# Editing a minibinder against Endonuclease III

The target is Endonuclease III from the PVC group.

Target sequence: MFPVAECALHHESAFQLLVATILSAQCTDERVNMATPELFQKYPDAATLAESRQEDVEAIVKPLGFFRNKASNIRAMAASLVERFEGNVPQCLDDLVTLPGVGRKTASVVLGTWFGIPSGVVVDTHVRRISNLLGLTTSQNPEIIERDLMQLLPKKDWINFSHRIIHHGRRTCIARRPRCTDCDLLPMCPRVGLPPIHE

Starting binder sequence: QSERERELEELLYRASDILFIMRVRLKKYEREFREKARRGEASPKDEEEYERFRRAFEESPERVIRKVLRRLRQ

Structure prediction before any mutation:
Amino acid sequence: MFPVAECALHHESAFQLLVATILSAQCTDERVNMATPELFQKYPDAATLAESRQEDVEAIVKPLGFFRNKASNIRAMAASLVERFEGNVPQCLDDLVTLPGVGRKTASVVLGTWFGIPSGVVVDTHVRRISNLLGLTTSQNPEIIERDLMQLLPKKDWINFSHRIIHHGRRTCIARRPRCTDCDLLPMCPRVGLPPIHE
Amino acid sequence: QSERERELEELLYRASDILFIMRVRLKKYEREFREKARRGEASPKDEEEYERFRRAFEESPERVIRKVLRRLRQ
């Protein structure tokens, strides 16, 4: 069965996803998911979190590490949502990255996962490797690879590209030994950097 | 959900991925060839290679579909 969940962080709203994503910095998704049920029970929306006490939030997120900064960031982020966006999570990258604790990566996760709005092409180890093998980029830098792919792909394909490349990398284009003789892409693949196929 | 149904789903997903990636690779090749041609650097050999690539791409969806159909008959 094909896995159904796109994001391992539990959430029931854009706000919850944004909070969980901020908390996931240098922390496992599993560990974040252990803390967020209590956090979201007490502070279900931006208004309630904005009015919280720092020490109460710290106590809930203490197991996550960097908890003082994480608590401060999510409280400040919530306050900013209330002040600037009527308590709603904005649907554009430029607005999201102005929120405390929210960088481009966090903003892209929220836009893609909750709103279905592609803000870029996700570049993981599969995408980096296979995009180079296919001659779609010549860089090893994820930011440059992302730009190369965004220029090549229509916006509607940015999310799907990453998913399909990852799936292909897990099944056929294996990092240790790509299965090129069994690969239907072989007639069209330049196999950049791979040795020639014998007979 | 039966084992055969899971196998067929996987086959369809892989075929779908291949066809998508083929289109992306074709777009990249076209862009590179057009840029080379614009700079006056495309030789007749380059044009022949590009046309062979286009023909291979045009035939690939049917080949992939035939492969899927053969598996369905087994």

None of these binders has been made or tested, and all structures and binding effects are computed predictions.

## 1. Arg14His and Ile18Met

With Arg14His and Ile18Met, both in the binder's first helix, the candidate is predicted to bind better than the starting design. Arg14 only grazes the target's Arg171 and Thr172, whereas His14 rests against Arg171 and hydrogen-bonds to Asp184. Met18 keeps isoleucine's contacts with the target's Asp184 and Leu185 and also reaches His168. Less positive charge beside Arg171 may help, as may methionine's reach, but their effects cannot be separated. Both edits carry forward.

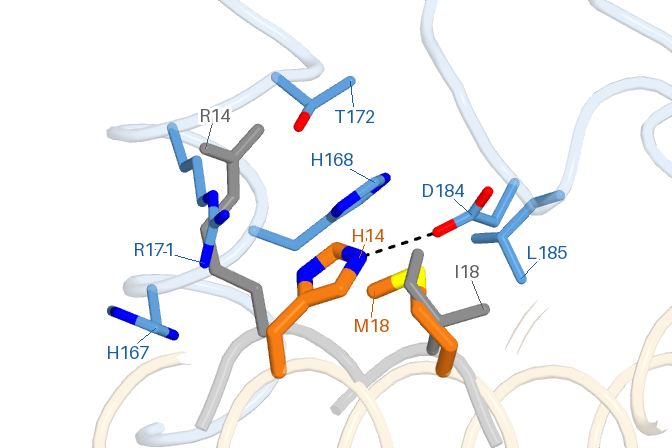
Arg14His and Ile18Met near the target's His168, Arg171, Asp184 and Leu185, with old side chains gray, new ones orange and target residues blue. Only one of the repeated predictions is pictured each time, with dashes for its possible hydrogen bonds; the text follows the consensus of the predictions, so the two can differ.

## 2. Asp17Arg

Asp17Arg, in the first helix, makes a far poorer predicted binder than the best design so far. Asp17 forms a salt bridge with the target's Arg164 and a hydrogen bond with His167. Arginine touches both and keeps the hydrogen bond, but loses the salt bridge. Replacing an attraction with neighboring positive charges probably explains the drop, and Asp17 stays.

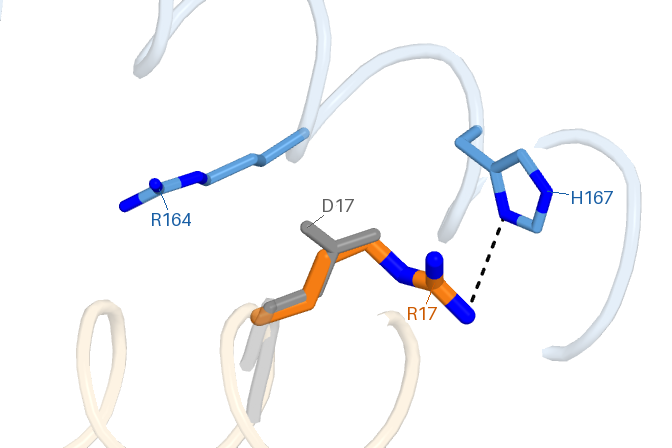
Asp17Arg beside the target's Arg164 and His167.

## 3. Glu10Arg and Val64Thr

This candidate combines Glu10Arg in the first helix with Val64Thr in the second, and is predicted to bind worse. Glu10 brushes the target's Arg171 and Val64 lies against Asp184, while neither replacement holds a steady contact. The charge reversal near Arg171 could be responsible, or the more polar side chain at position 64. Neither edit is kept.

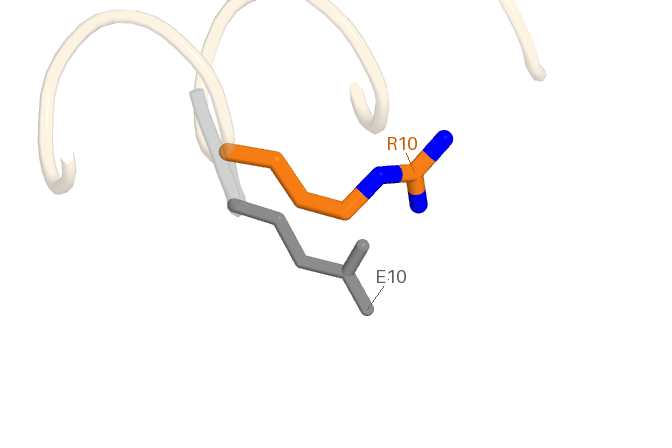
Glu10Arg, with no target residue near enough to be drawn.

## 4. Met22Leu and Lys28Arg

Two first-helix edits, Met22Leu and Lys28Arg, give a much poorer predicted binder. In the best design so far, Met22 sits against the target's Asp184, Leu185 and Met188, and Lys28 lies along Gly135, Leu136 and Leu152. The candidate cannot be placed reliably on the target, so there are no new contacts to interpret. It is set aside.

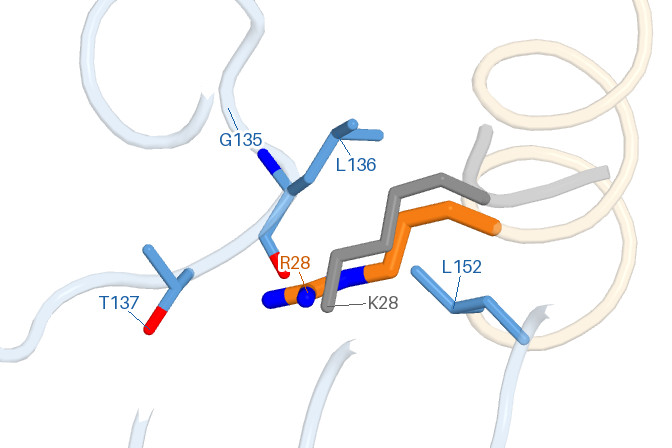
Lys28Arg near the target's Gly135, Leu136 and Leu152.

## 5. Lys27Arg and Phe57Lys

Pairing Lys27Arg in the first helix with Phe57Lys in the second yields a candidate predicted to bind worse. Like lysine, Arg27 touches the target's Leu152 and hydrogen-bonds to its backbone. Lys57, however, gives up phenylalanine's contact with the target's Met188, and the binder's Arg25 loses a hydrogen bond to the backbone of target Leu134. Putting a charge where a nonpolar ring covered methionine is the likelier cause. The pair is dropped.

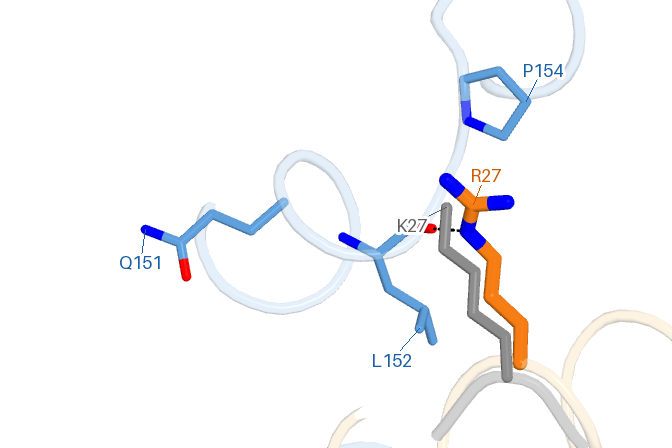
Lys27Arg beside the target's Gln151, Leu152 and Pro154.

## 6. Met22Ser and Val64Ile

Met22Ser and Val64Ile, one in each helix, leave predicted binding about the same. The small Ser22 scarcely reaches the target's Leu185 and Met188, while Ile64 keeps valine's contact with Asp184. Nearby, the binder's Arg63 gains a salt bridge and a backbone hydrogen bond with target Asp184, and meets Pro187. These gains may offset the lost packing. The best design so far is unchanged.

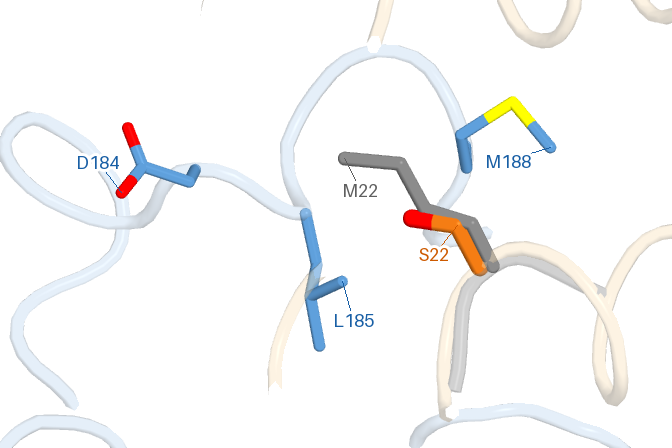
Met22Ser facing the target's Asp184, Leu185 and Met188.

## 7. Met22Leu

On its own, Met22Leu produces a better predicted binder. Leucine no longer touches the target's Asp184 but stays against Leu185 and Met188, and its compact, branched shape may suit that nonpolar loop surface. The binder's Val24 also gains contact with target Phe161, and its Arg63 hydrogen-bonds to the backbone of Asp184. Leu22 carries forward. This result points to Lys28Arg, alone or in combination, as the trouble in candidate 4.

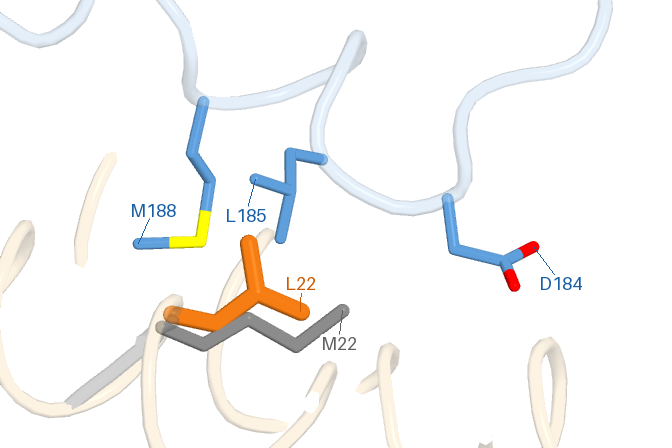
Met22Leu against the target's Asp184, Leu185 and Met188.

## 8. Lys27Pro and Lys28Arg

With the neighboring edits Lys27Pro and Lys28Arg, the candidate is predicted to bind far worse. Both lysines touch the target's Leu152, with Lys27 also hydrogen-bonding to its backbone, but no dependable binding arrangement emerges once they are replaced. Proline lacks the backbone NH that a helix needs and may distort the first helix, while Arg28 is already suspect. Both lysines remain.

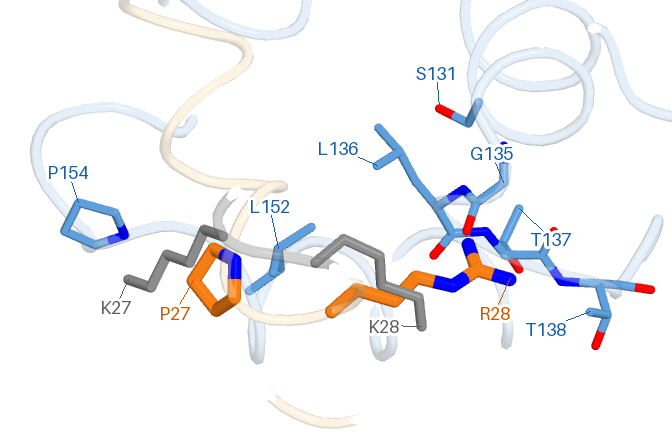
Lys27Pro and Lys28Arg laid onto the earlier design's pose, near the target's Gly135, Leu136, Leu152 and Pro154.

## 9. Glu32Arg and Ala56Thr

A far poorer predicted binder results from Glu32Arg in the first helix and Ala56Thr in the second. Glu32 only skims the target's Gly135, as Ala56 does Met188, yet the candidate's position on the target becomes uncertain. Such light contacts do not explain so large a loss. Both edits are discarded.

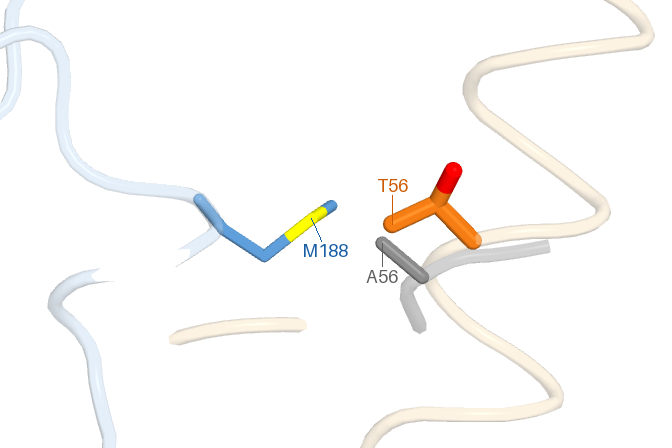
Ala56Thr near the target's Met188.

## 10. Leu26Met and Lys27Arg

Leu26Met and Lys27Arg, adjacent in the first helix, give a candidate predicted to bind better. Leu26 hardly reaches the target's Met188, whereas the longer Met26 settles against it. Arg27 still touches target Leu152, though without lysine's backbone hydrogen bond. Fuller nonpolar cover of Met188 is a plausible reason for the gain, but neither edit is tried alone. Both join the best design so far.

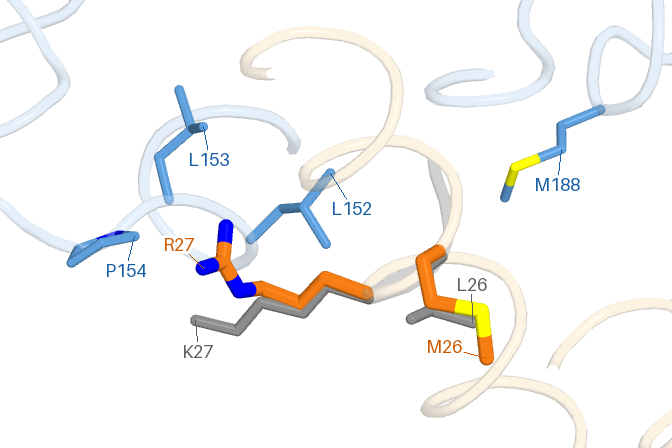
Leu26Met and Lys27Arg with the target's Leu152, Pro154 and Met188.

## 11. Asp17Arg and Phe57His

The candidate carrying Asp17Arg and Phe57His is predicted to bind much worse. The edits remove the acid paired with the target's Arg164 and put a more polar ring in place of the one against Met188. No trustworthy placement is found. Since Asp17Arg alone causes a large predicted loss in candidate 2, it may be enough here too. Neither edit is retained.

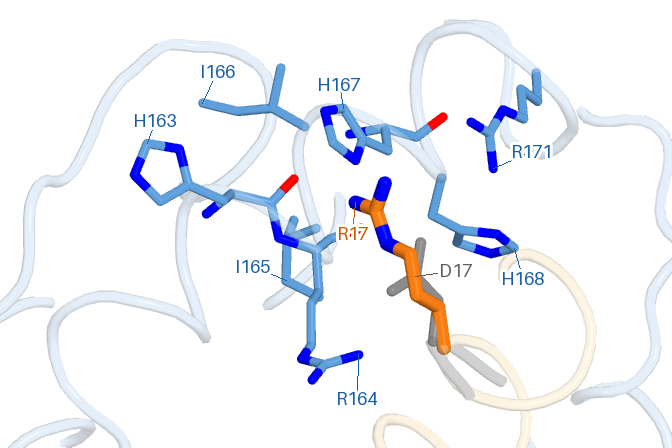
Asp17Arg laid onto the earlier design's pose, near the target's Arg164, His167 and Arg171.

## 12. Ile21Phe and Phe57His

Ile21Phe in the first helix, together with Phe57His in the second, makes a poorer predicted binder. Phe21 keeps isoleucine's contacts with the target's Ile165, His168 and Leu185 and adds Phe161 and Arg164, but the binder's Val24 loses touch with Phe161. His57 still meets target Met188, though a polar ring may suit it less well. Either edit could be responsible, and both are left behind.

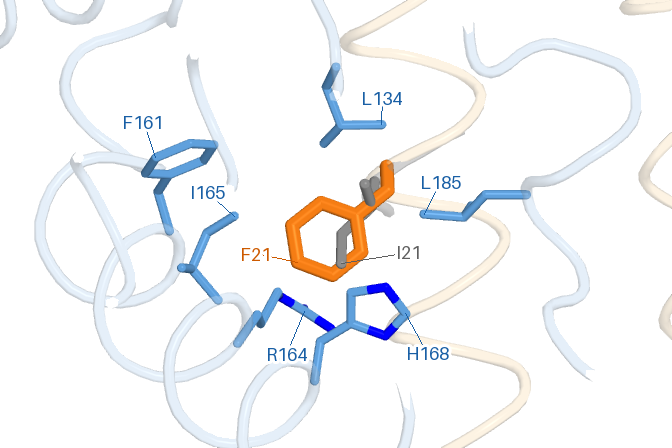
Ile21Phe among the target's Phe161, Arg164, Ile165, His168 and Leu185.

## 13. Arg31Ile

Arg31Ile, farther along the first helix, is predicted to bind about as well as the best design so far. Arg31 hydrogen-bonds to the backbone of the target's Gln151 and leans on Leu152, while isoleucine just brushes Leu152. These contacts seem to contribute little, perhaps because water can replace a hydrogen bond at the interface's edge. Arg31 stays.

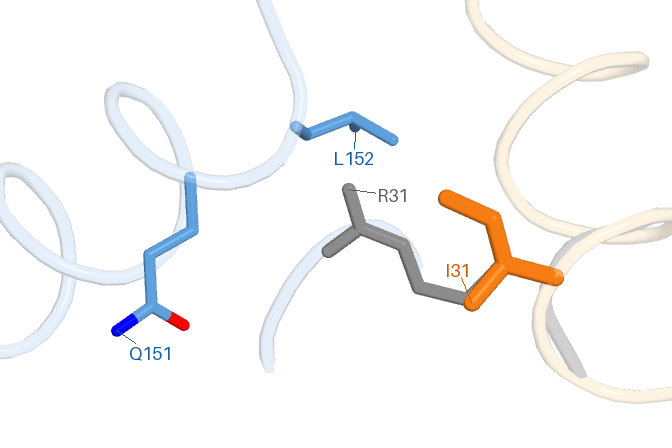
Arg31Ile near the target's Gln151 and Leu152.

## 14. Asp17Arg and Ile21Phe

Combining Asp17Arg and Ile21Phe, a helical turn apart, gives a far poorer predicted binder. The edits remove the salt bridge to the target's Arg164 and enlarge the side chain facing Ile165, His168 and Leu185, and the modelled complex is too uncertain to interpret. Every candidate with Arg17 shows a large predicted loss, consistent with repulsion from Arg164. This pair is not kept.

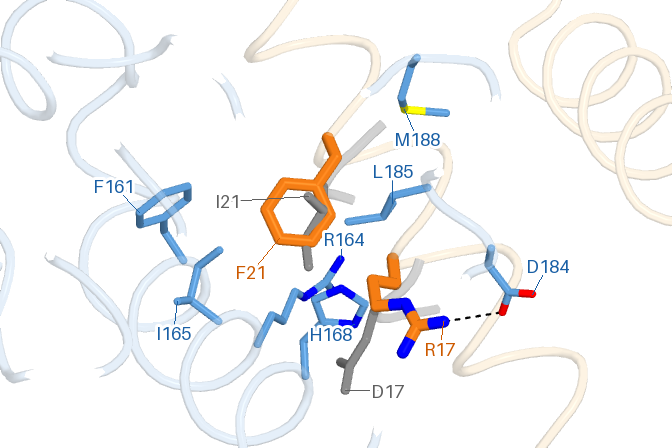
Asp17Arg and Ile21Phe near the target's Phe161, Arg164, Ile165 and His168.

## 15. Ser16Asp and Ile21Phe

Predicted binding is essentially unchanged by Ser16Asp and Ile21Phe, both in the first helix. Asp16 turns serine's hydrogen bond with the target's Arg164 into a salt bridge, and Phe21 adds contact with the same arginine. Meanwhile, the binder's His14 loses its hydrogen bond to Asp184 and its Val24 loses contact with Phe161. Gains and losses may cancel, and the best design so far stands.

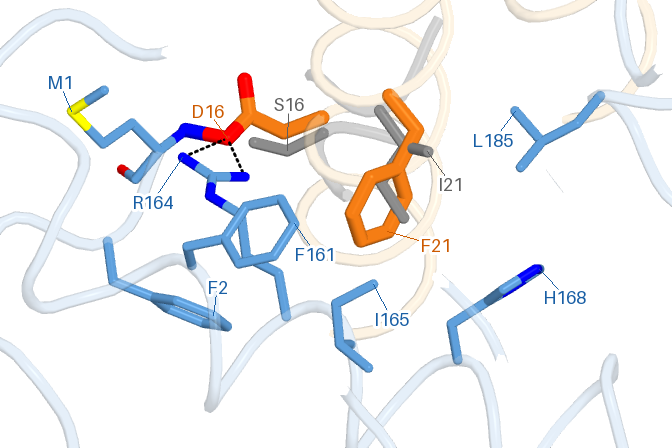
Ser16Asp and Ile21Phe near the target's Phe161, Arg164, Ile165 and His168.

## 16. Glu35Ala

Glu35Ala, in the first helix, makes neither a better nor a poorer predicted binder. Neither glutamate nor alanine has a lasting contact with the target, and both suit a helix, which may explain the indifference. The edit is not adopted.

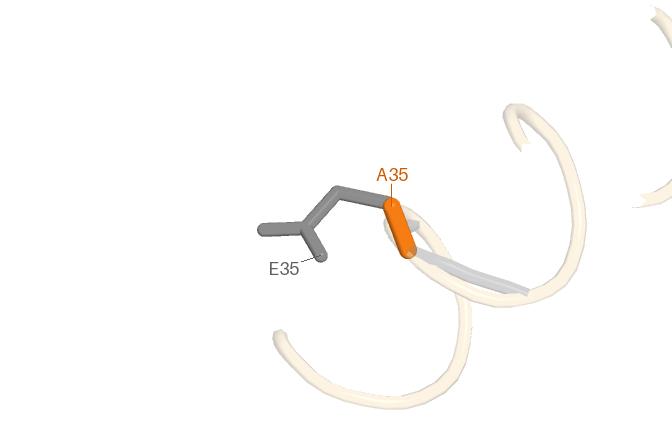
Glu35Ala, with no target residue within drawing range.

## 17. Ile21Phe and Pro61Val

With Ile21Phe in the first helix and Pro61Val in the second, the candidate is predicted to bind about the same. Position 61 makes no steady target contact either way. Phe21 again reaches the target's Phe161 and Arg164 as the binder's Val24 loses Phe161, and its Arg63 lets go of Pro187 and the Asp184 backbone. The larger ring appears to trade contacts without a net benefit, which makes His57 the likelier liability in candidate 12. Neither edit carries forward.

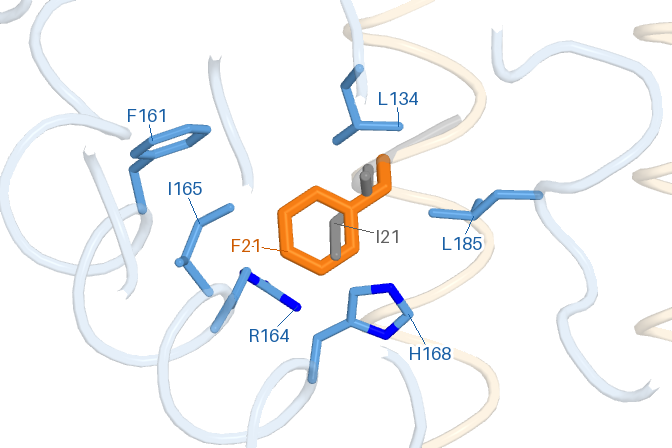
Ile21Phe surrounded by the target's Phe161, Arg164, Ile165, His168 and Leu185.

## The final design

Candidate 10 is the best overall, carrying Arg14His, Ile18Met, Met22Leu, Leu26Met and Lys27Arg. It is predicted to bind far better than the starting design, and its interface is modelled with confidence.

Final sequence: QSERERELEELLYHASDMLFILRVRMRKYEREFREKARRGEASPKDEEEYERFRRAFEESPERVIRKVLRRLRQ

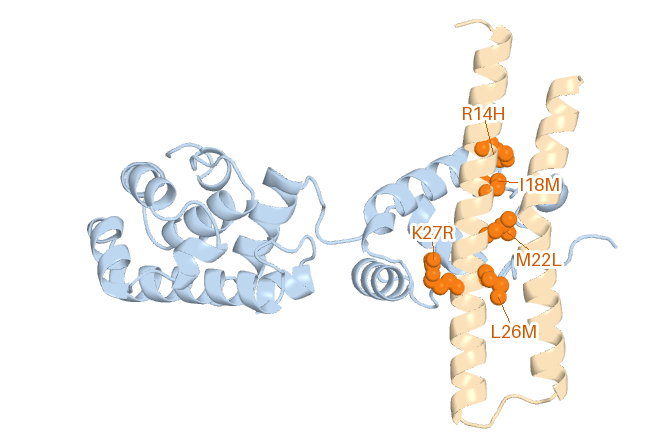
The whole final complex, with the target pale blue, the binder pale orange and the side chains changed from the start as orange spheres.

## What this target wants from a binder

The predictions favor a first helix with a nonpolar face. The binder's Met18, Phe20, Ile21 and Val24 cover the target surface around Leu152, Phe161, Ile165, His168 and Leu185, and a larger ring at position 21 brings no predicted gain. The target's Met188 is best surrounded by nonpolar side chains: Leu22, Met26, Phe53 and Phe57.

Among polar contacts, the clearest preference is for aspartate at binder position 17, opposite the target's Arg164. The favored design also has His14 and Lys67 engaging target Asp184, and Arg25 and Arg63 hydrogen-bonding to the target's backbone. Binder positions 31 and 35 appear more tolerant.

The predictions argue most strongly against arginine at binder position 17, and also against replacing Lys28 with arginine. On evidence from paired edits only, they discourage proline at 27, polar or charged replacements for Phe57, and the combinations Glu10Arg with Val64Thr and Glu32Arg with Ala56Thr.